# Mutating a minibinder against a bacterial HEAT repeat protein

The target is a HEAT repeat domain-containing protein from Psychrobacter sp. FDAARGOS_221.

Target sequence: MSNDKLQQKRQMLEAQSEKILAIAEQEEQSSLKCIHLLRVAGGATSETYTAIERRIMQDEDTHGAYHLALMAQSTPDLPIDARQLIELVVAKGNDTQLLSLLKNLPVPPVEMIKQRILANDDPEIIAEMTAYLQSNPEGVGSQGMIGSGQNERIVPLSQGE

Starting binder: REELIRYLRRLLFVRGFKVDRDFLKERKEDFEELIRMLEKGESKDEIFEKIIKVTLKAYKEVDGDDPDDFDVVEKVIDLLREIHDFIFDDD

Predicted structure:
Amino acid sequence: MSNDKLQQKRQMLEAQSEKILAIAEQEEQSSLKCIHLLRVAGGATSETYTAIERRIMQDEDTHGAYHLALMAQSTPDLPIDARQLIELVVAKGNDTQLLSLLKNLPVPPVEMIKQRILANDDPEIIAEMTAYLQSNPEGVGSQGMIGSGQNERIVPLSQGE
Amino acid sequence: REELIRYLRRLLFVRGFKVDRDFLKERKEDFEELIRMLEKGESKDEIFEKIIKVTLKAYKEVDGDDPDDFDVVEKVIDLLREIHDFIFDDD
């Protein structure tokens, strides 16, 4: 790829990122919209990811937190504190978000999710969780203790920087 | 170019409309407008602005915070990603 083409791609990324960044900074409850735009654009500047994460934490947007955490797990090197996002979903998410986190994270905080779902005492959700855990015992790894390592960054598989 | 636009229309049929939901029917006009903008040679900035509008419109029409409700939105987003990659990817 020529240097001119690389510079054009970088300029396009920056221009598209500016539009997403403006939405994240100016609109309340915009995090999920911004995450979908990230998926469409194929990425953004680090500043844009940081602004989206900040919006999520300001708004306590468990929906955006769930999706951005998954994106950070599958895309190393993002400047995203996936542990912080996962902790937000576990603390404040609804049962559907909790079940989805259990099923779709590679190393979910199983005991914390179980305690939230059991405390909410919805028999259908408890049954679905129980069936899932029985069918997927290997999904419960020894690394499921997120609550004990709050100063510890979640390390992606590639050890990205 | 007509061959690439025909590809996008076929992609819409295969990827986006297998579900044939009312949501996707309402988005048909938006995707057809994106294709028409490509045919007219509208600027990349104008096309991306339209992509933003379609993305935000699709999100507004999904009710609730349930992650499972996003299956339809994700199909729209995947299709928008294909269109974006086609327009902005220079190989």

All structures and changes in binding described here were predicted by computer, not measured at the bench.

## 1. F48->V/I51->R/Y59->H

With F48->V/I51->R/Y59->H, the binder was predicted to bind worse than the starting design. All three positions lay in its third helix. F48 had rested against target Q16, K19 and A41, I51 had grazed target V40, and Y59 had covered target L32 and K33.

The variant could not be placed reliably, so its new contacts were unknown. Shrinking F48 may have removed useful packing, and R51 put a charge near a nonpolar side chain, but no single mutation could be blamed. The starting design remained the running best.

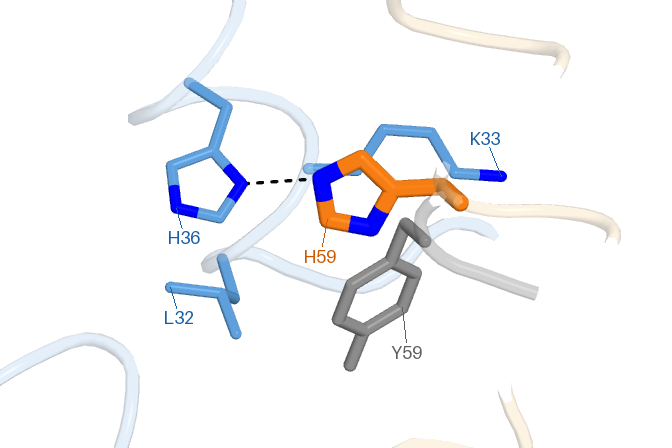
Y59->H near target L32, K33 and H36, with the old side chain in gray, the new one in orange and target residues in blue. Here and below, any dashes link polar atoms that lie close in one sampled model; only those that persist from model to model count as bonds in the text.

## 2. Y59->F

Y59->F came out far ahead in the prediction. Without its hydroxyl, the ring left target L32 and K33 and lay against target H36. The binder shifted as well: its L56 reached target L37, while its V73 drew away from target H36.

A fully nonpolar ring may have settled more easily against the histidine, allowing a better fit for the whole helix. Y59->F was carried forward in the running best.

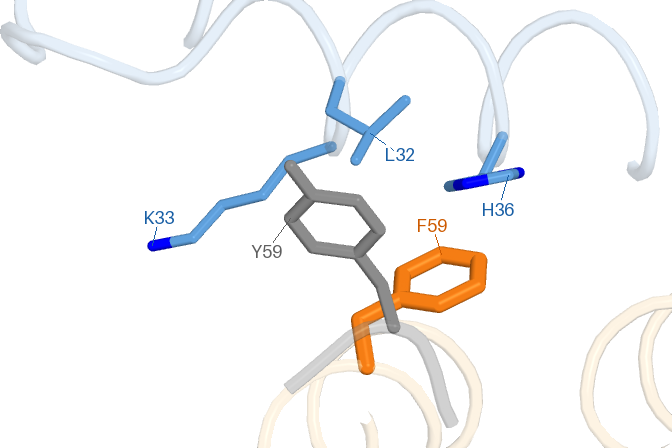
Y59->F with target L32, K33 and H36.

## 3. L56->Y

L56->Y was predicted to bind much worse than the running best. The leucine, in helix 3, had fitted against target K33 and L37. Tyrosine kept K33, reached target I23 and formed a hydrogen bond with target E27, but it gave up L37. The binder moved, and its R81 lost contact with target G42.

The larger ring probably displaced the helix at a cost that the new hydrogen bond could not repay. The mutation was discarded.

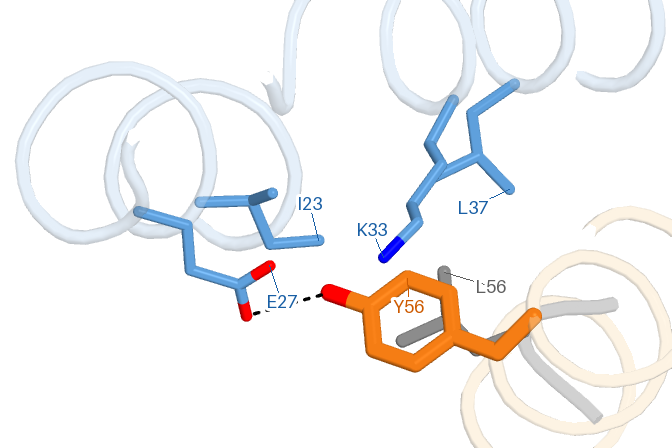
L56->Y among target I23, E27, K33 and L37.

## 4. L56->M/E74->D/H84->M

The combination L56->M/E74->D/H84->M fell far behind in the prediction and yielded no trustworthy complex. Besides replacing the leucine beside target K33 and L37, it changed two residues in helix 4. E74 had formed a salt bridge with target R39. H84 had been hydrogen-bonded to target Q16 while nestling against V40 and A41.

Aspartate retained the charge at 74, whereas methionine could not reproduce the histidine's hydrogen bonding. That made position 84 a plausible cause, though an unproven one. None of the mutations was kept.

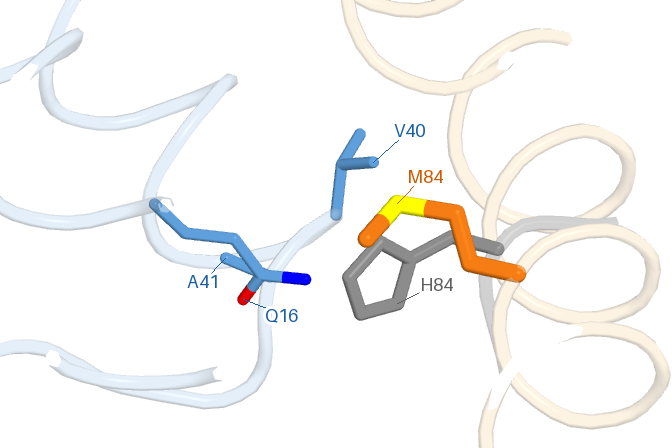
H84->M with target Q16, V40 and A41.

## 5. D45->Y/F70->S/H84->L

Predicted binding was much worse for D45->Y/F70->S/H84->L. In the running best, D45 in helix 3 paired with the positive charge of target K19, and F70 in helix 4 leaned on target H63. The mutations removed that acid and that ring, and put a side chain at 84 that could not hydrogen-bond to target Q16.

No dependable binding arrangement emerged, so these losses could not be weighed separately. The running best was unchanged.

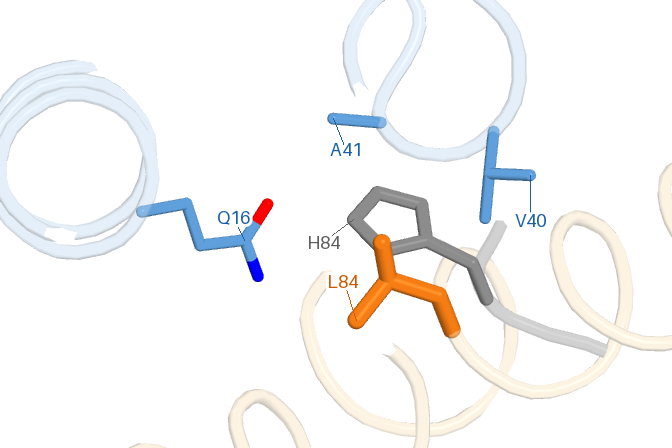
H84->L near target Q16, V40 and A41, with the variant overlaid on the earlier design's pose.

## 6. F70->T/V73->I/E74->D

F70->T/V73->I/E74->D, all in helix 4, was predicted to bind better. T70 gave up the phenylalanine's contact with target H63, I73 only brushed target H36, as valine had, and the shorter D74 preserved the salt bridge to target R39.

The new contacts appeared in helix 3 as the binder shifted. Its F48 gained target I20 and its I52 gained target I23, while its D45 went from a salt bridge with target K19 to simple packing. The benefit may therefore have come from seating helix 3 against more nonpolar surface, although no one mutation could be credited. All three entered the running best.

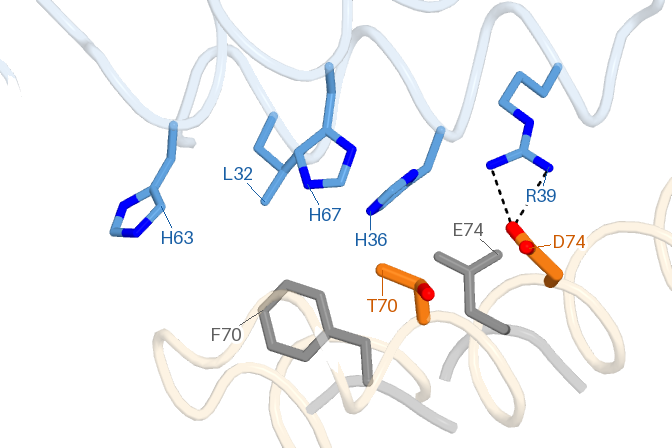
E74->D and F70->T with target L32, H36, R39, H63 and H67.

## 7. T55->L/D65->E/H84->M

T55->L/D65->E/H84->M came out far behind in the prediction. In helix 3, L55 added target H36 to the L37 contact that threonine had made, but E65 lost the aspartate's hydrogen bond to target H63. M84 retained only target V40, letting go of Q16 and A41. Binder L56 also separated from target L37, and binder R81 from target G42.

Extra nonpolar bulk apparently did not compensate for the lost hydrogen bonds and packing. Suspicion again fell on replacing H84, though the other mutations may have contributed. The variant was set aside.

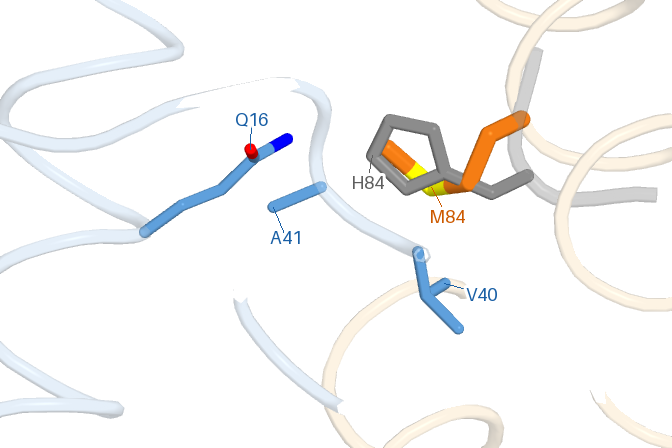
H84->M beside target Q16, V40 and A41.

## 8. L4->A/V72->Y/I73->T

The prediction put L4->A/V72->Y/I73->T ahead of the running best. Neither position 4, in helix 1, nor position 72, in helix 4, had a lasting contact with the target before or after mutation. T73 stayed at the fringe of target H36.

Elsewhere, binder R81 gained a hydrogen bond to the backbone of target L157. The mutations may have acted indirectly through the binder's own packing, but their contacts did not explain the gain. All three were carried forward.

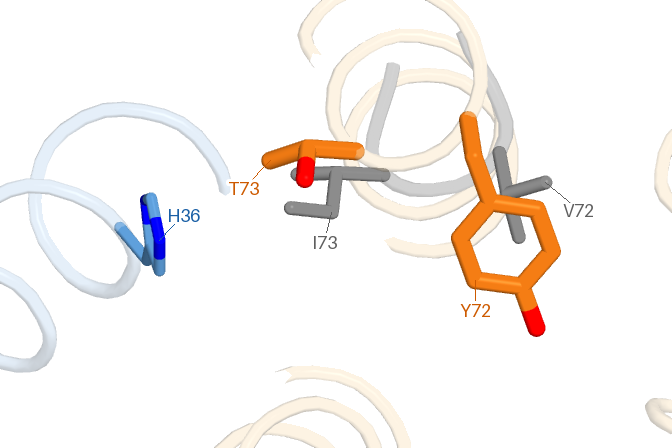
I73->T and V72->Y, shown with target H36.

## 9. D45->K/L56->A/I87->V

D45->K/L56->A/I87->V was predicted to bind worse. K45 placed a positive charge close to target K19, where repulsion would be expected. L56 by now spanned target Q29, K33 and L37, and alanine reached only K33. Position 87, in helix 4, stayed clear of the target.

Binder F48 also lost target I20, and binder R81 lost target G42 and L157. Charge repulsion and reduced packing were both reasonable explanations, and the mutations were dropped.

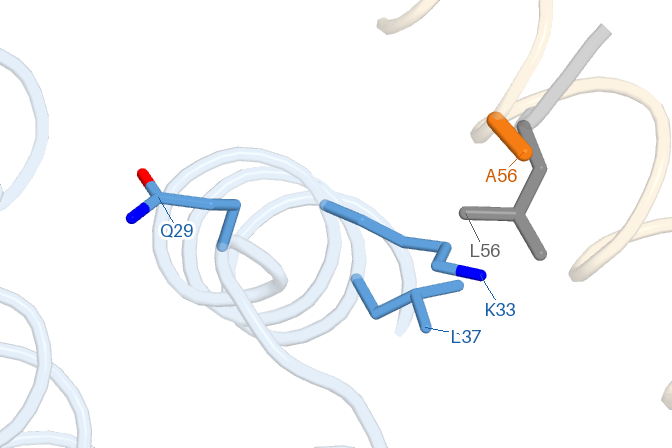
L56->A with target Q29, K33 and L37.

## 10. E49->L/D74->E/D91->E

E49->L/D74->E/D91->E came out about level in the prediction. L49, in helix 3, still lay against target K19 but could not form the glutamate's salt bridge, which binder D45 supplied instead. E74 paired with target R39 just as aspartate had. At the binder's C terminus, E91 lost a backbone hydrogen bond to target K5.

The bond from binder R81 to target L157 also disappeared, suggesting that it was dispensable. With no net gain, the running best stood.

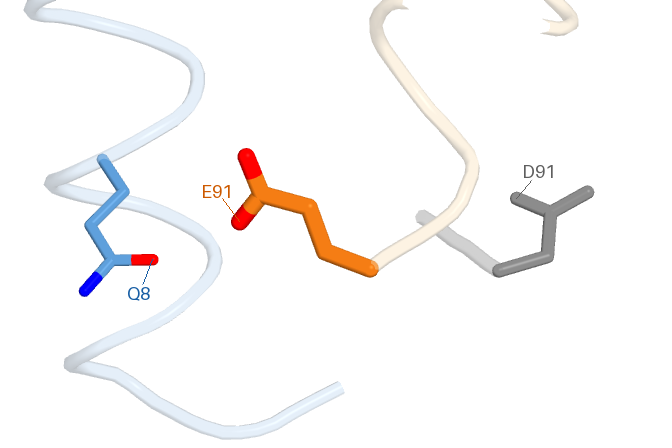
D91->E near target Q8, with the old binder overlaid on the new pose.

## 11. R81->L

On its own, R81->L was predicted to bind worse. The arginine had extended from helix 4 across target V40 and G42 and donated hydrogen bonds to the backbones of target R39 and L157. Leucine touched only V40.

This site appeared to favor a long side chain with a polar tip that could reach backbone carbonyls. New contacts from binder D63 to target S30 and K33 did not offset the loss, and R81 was retained.

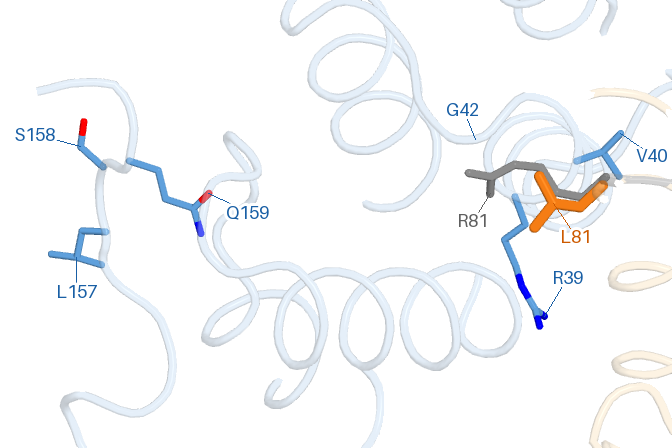
R81->L with target R39, V40, G42, L157, S158 and Q159.

## 12. L56->V/K60->Y/H84->D

L56->V/K60->Y/H84->D landed far behind in the prediction, with no reliable placement on the target. Valine shortened the side chain that had spanned target Q29, K33 and L37, and Y60 replaced a helix 3 lysine that had only skimmed target K33.

D84 was polar, but it lacked the histidine ring and brought a negative charge toward target V40 and A41. Polarity alone may not have been enough there, although the change at 56 confounded the comparison. Nothing was carried forward.

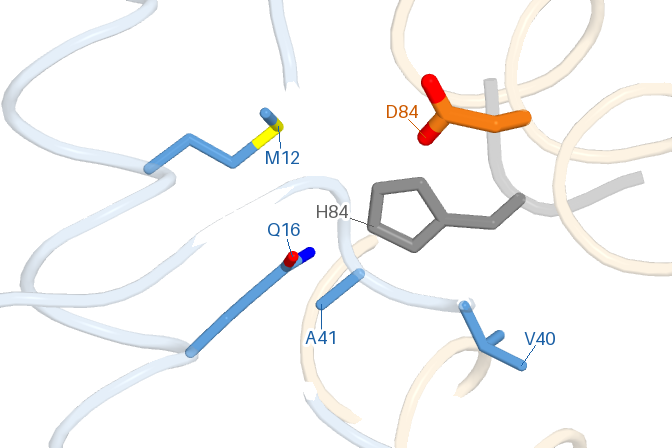
H84->D near target M12, Q16, V40 and A41, with the variant overlaid on the earlier design's pose.

## 13. D63->P

D63->P left predicted binding essentially unchanged. Neither residue at this helix 3 position held a steady contact with the target. Proline often disrupts helices, but it was probably tolerated here because it lay near the helix's end. Binder R81 again lost its bond to target L157 without evident cost. The mutation was not adopted.

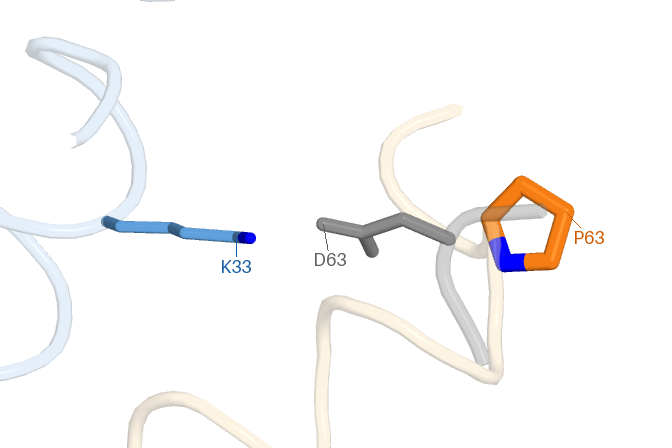
D63->P, shown with target K33.

## 14. E49->F

E49->F was predicted to bind about as well as the running best. Phenylalanine abandoned both the packing and the salt bridge with target K19. Binder D45 took over the salt bridge, as in variant 10, and binder P67 picked up target Y66 and Q97.

The two acids, a helical turn apart, seemed able to stand in for each other. The running best kept E49.

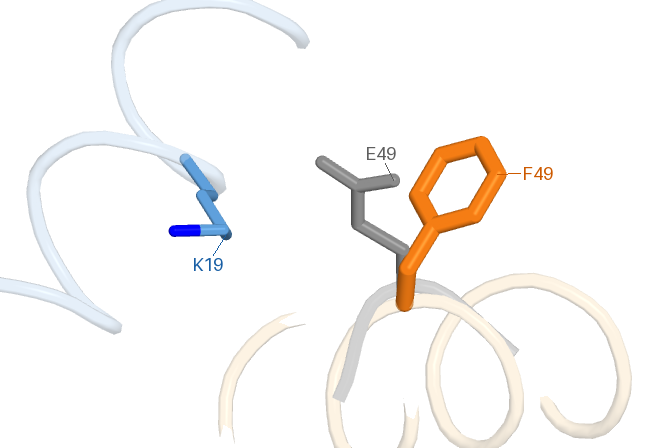
E49->F with target K19.

## 15. F48->L/D68->L/R81->A

F48->L/D68->L/R81->A came out behind in the prediction. L48 kept target Q16 and K19 and gained A15, but lost I20 and A41. In the loop before helix 4, L68 traded a hydrogen bond with target H63 for packing against target H67. A81 touched only target V40.

Variant 11 suggested that losing the arginine could account for the decline. The smaller residue at 48 may have added to it, since binder I52 and L56 also lost target I23 and Q29, respectively. The mutations were discarded.

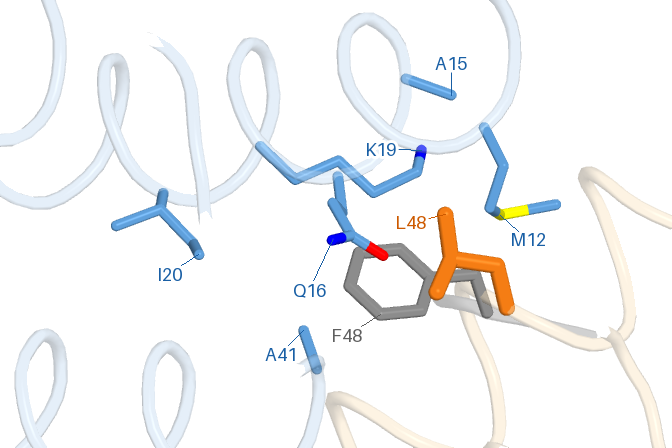
F48->L among target M12, A15, Q16, K19, I20 and A41.

## The resulting design and what the target favors

The best design overall was variant 8, which differed from the start by L4->A/Y59->F/F70->T/V72->Y/V73->T/E74->D. It formed a confidently modelled interface and was predicted to bind far better than the starting binder.

Final binder: REEAIRYLRRLLFVRGFKVDRDFLKERKEDFEELIRMLEKGESKDEIFEKIIKVTLKAFKEVDGDDPDDTDYTDKVIDLLREIHDFIFDDD

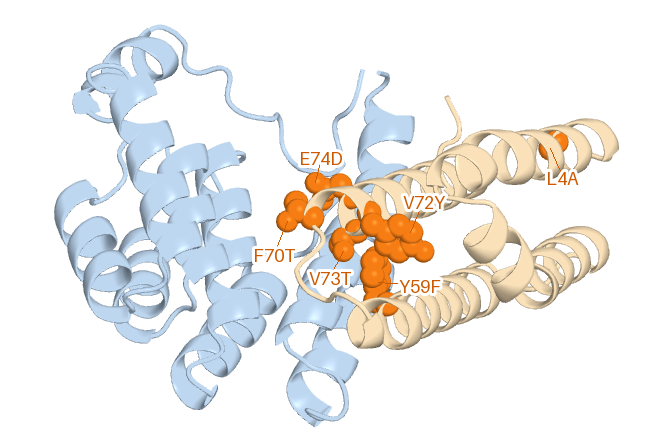
The final complex, with the target in pale blue, the binder in pale orange and side chains that differ from the start as orange spheres.

The predictions favored nonpolar packing from binder helix 3, with F48 and I52 covering the patch formed by target K19, I20, I23, L37 and A41. Position 56 suited leucine: tyrosine alone was very costly, and the other replacements appeared only in variants that fell behind. At 59, phenylalanine against target H36 was strongly preferred to tyrosine.

In helix 4, binder I77 and L80 covered target H36, R39 and V40, while R81 and H84 combined packing with hydrogen bonds. The evidence for arginine at 81 was direct. Every variant lacking H84 came out far behind, though each carried other mutations too. Either acid served at 74 opposite target R39, and one acid at 45 or 49 seemed sufficient for target K19.

On these predictions, a binder should avoid a positive charge beside target K19, a smaller side chain at 48, a change of size at 56, and purely nonpolar replacements at 81 or 84.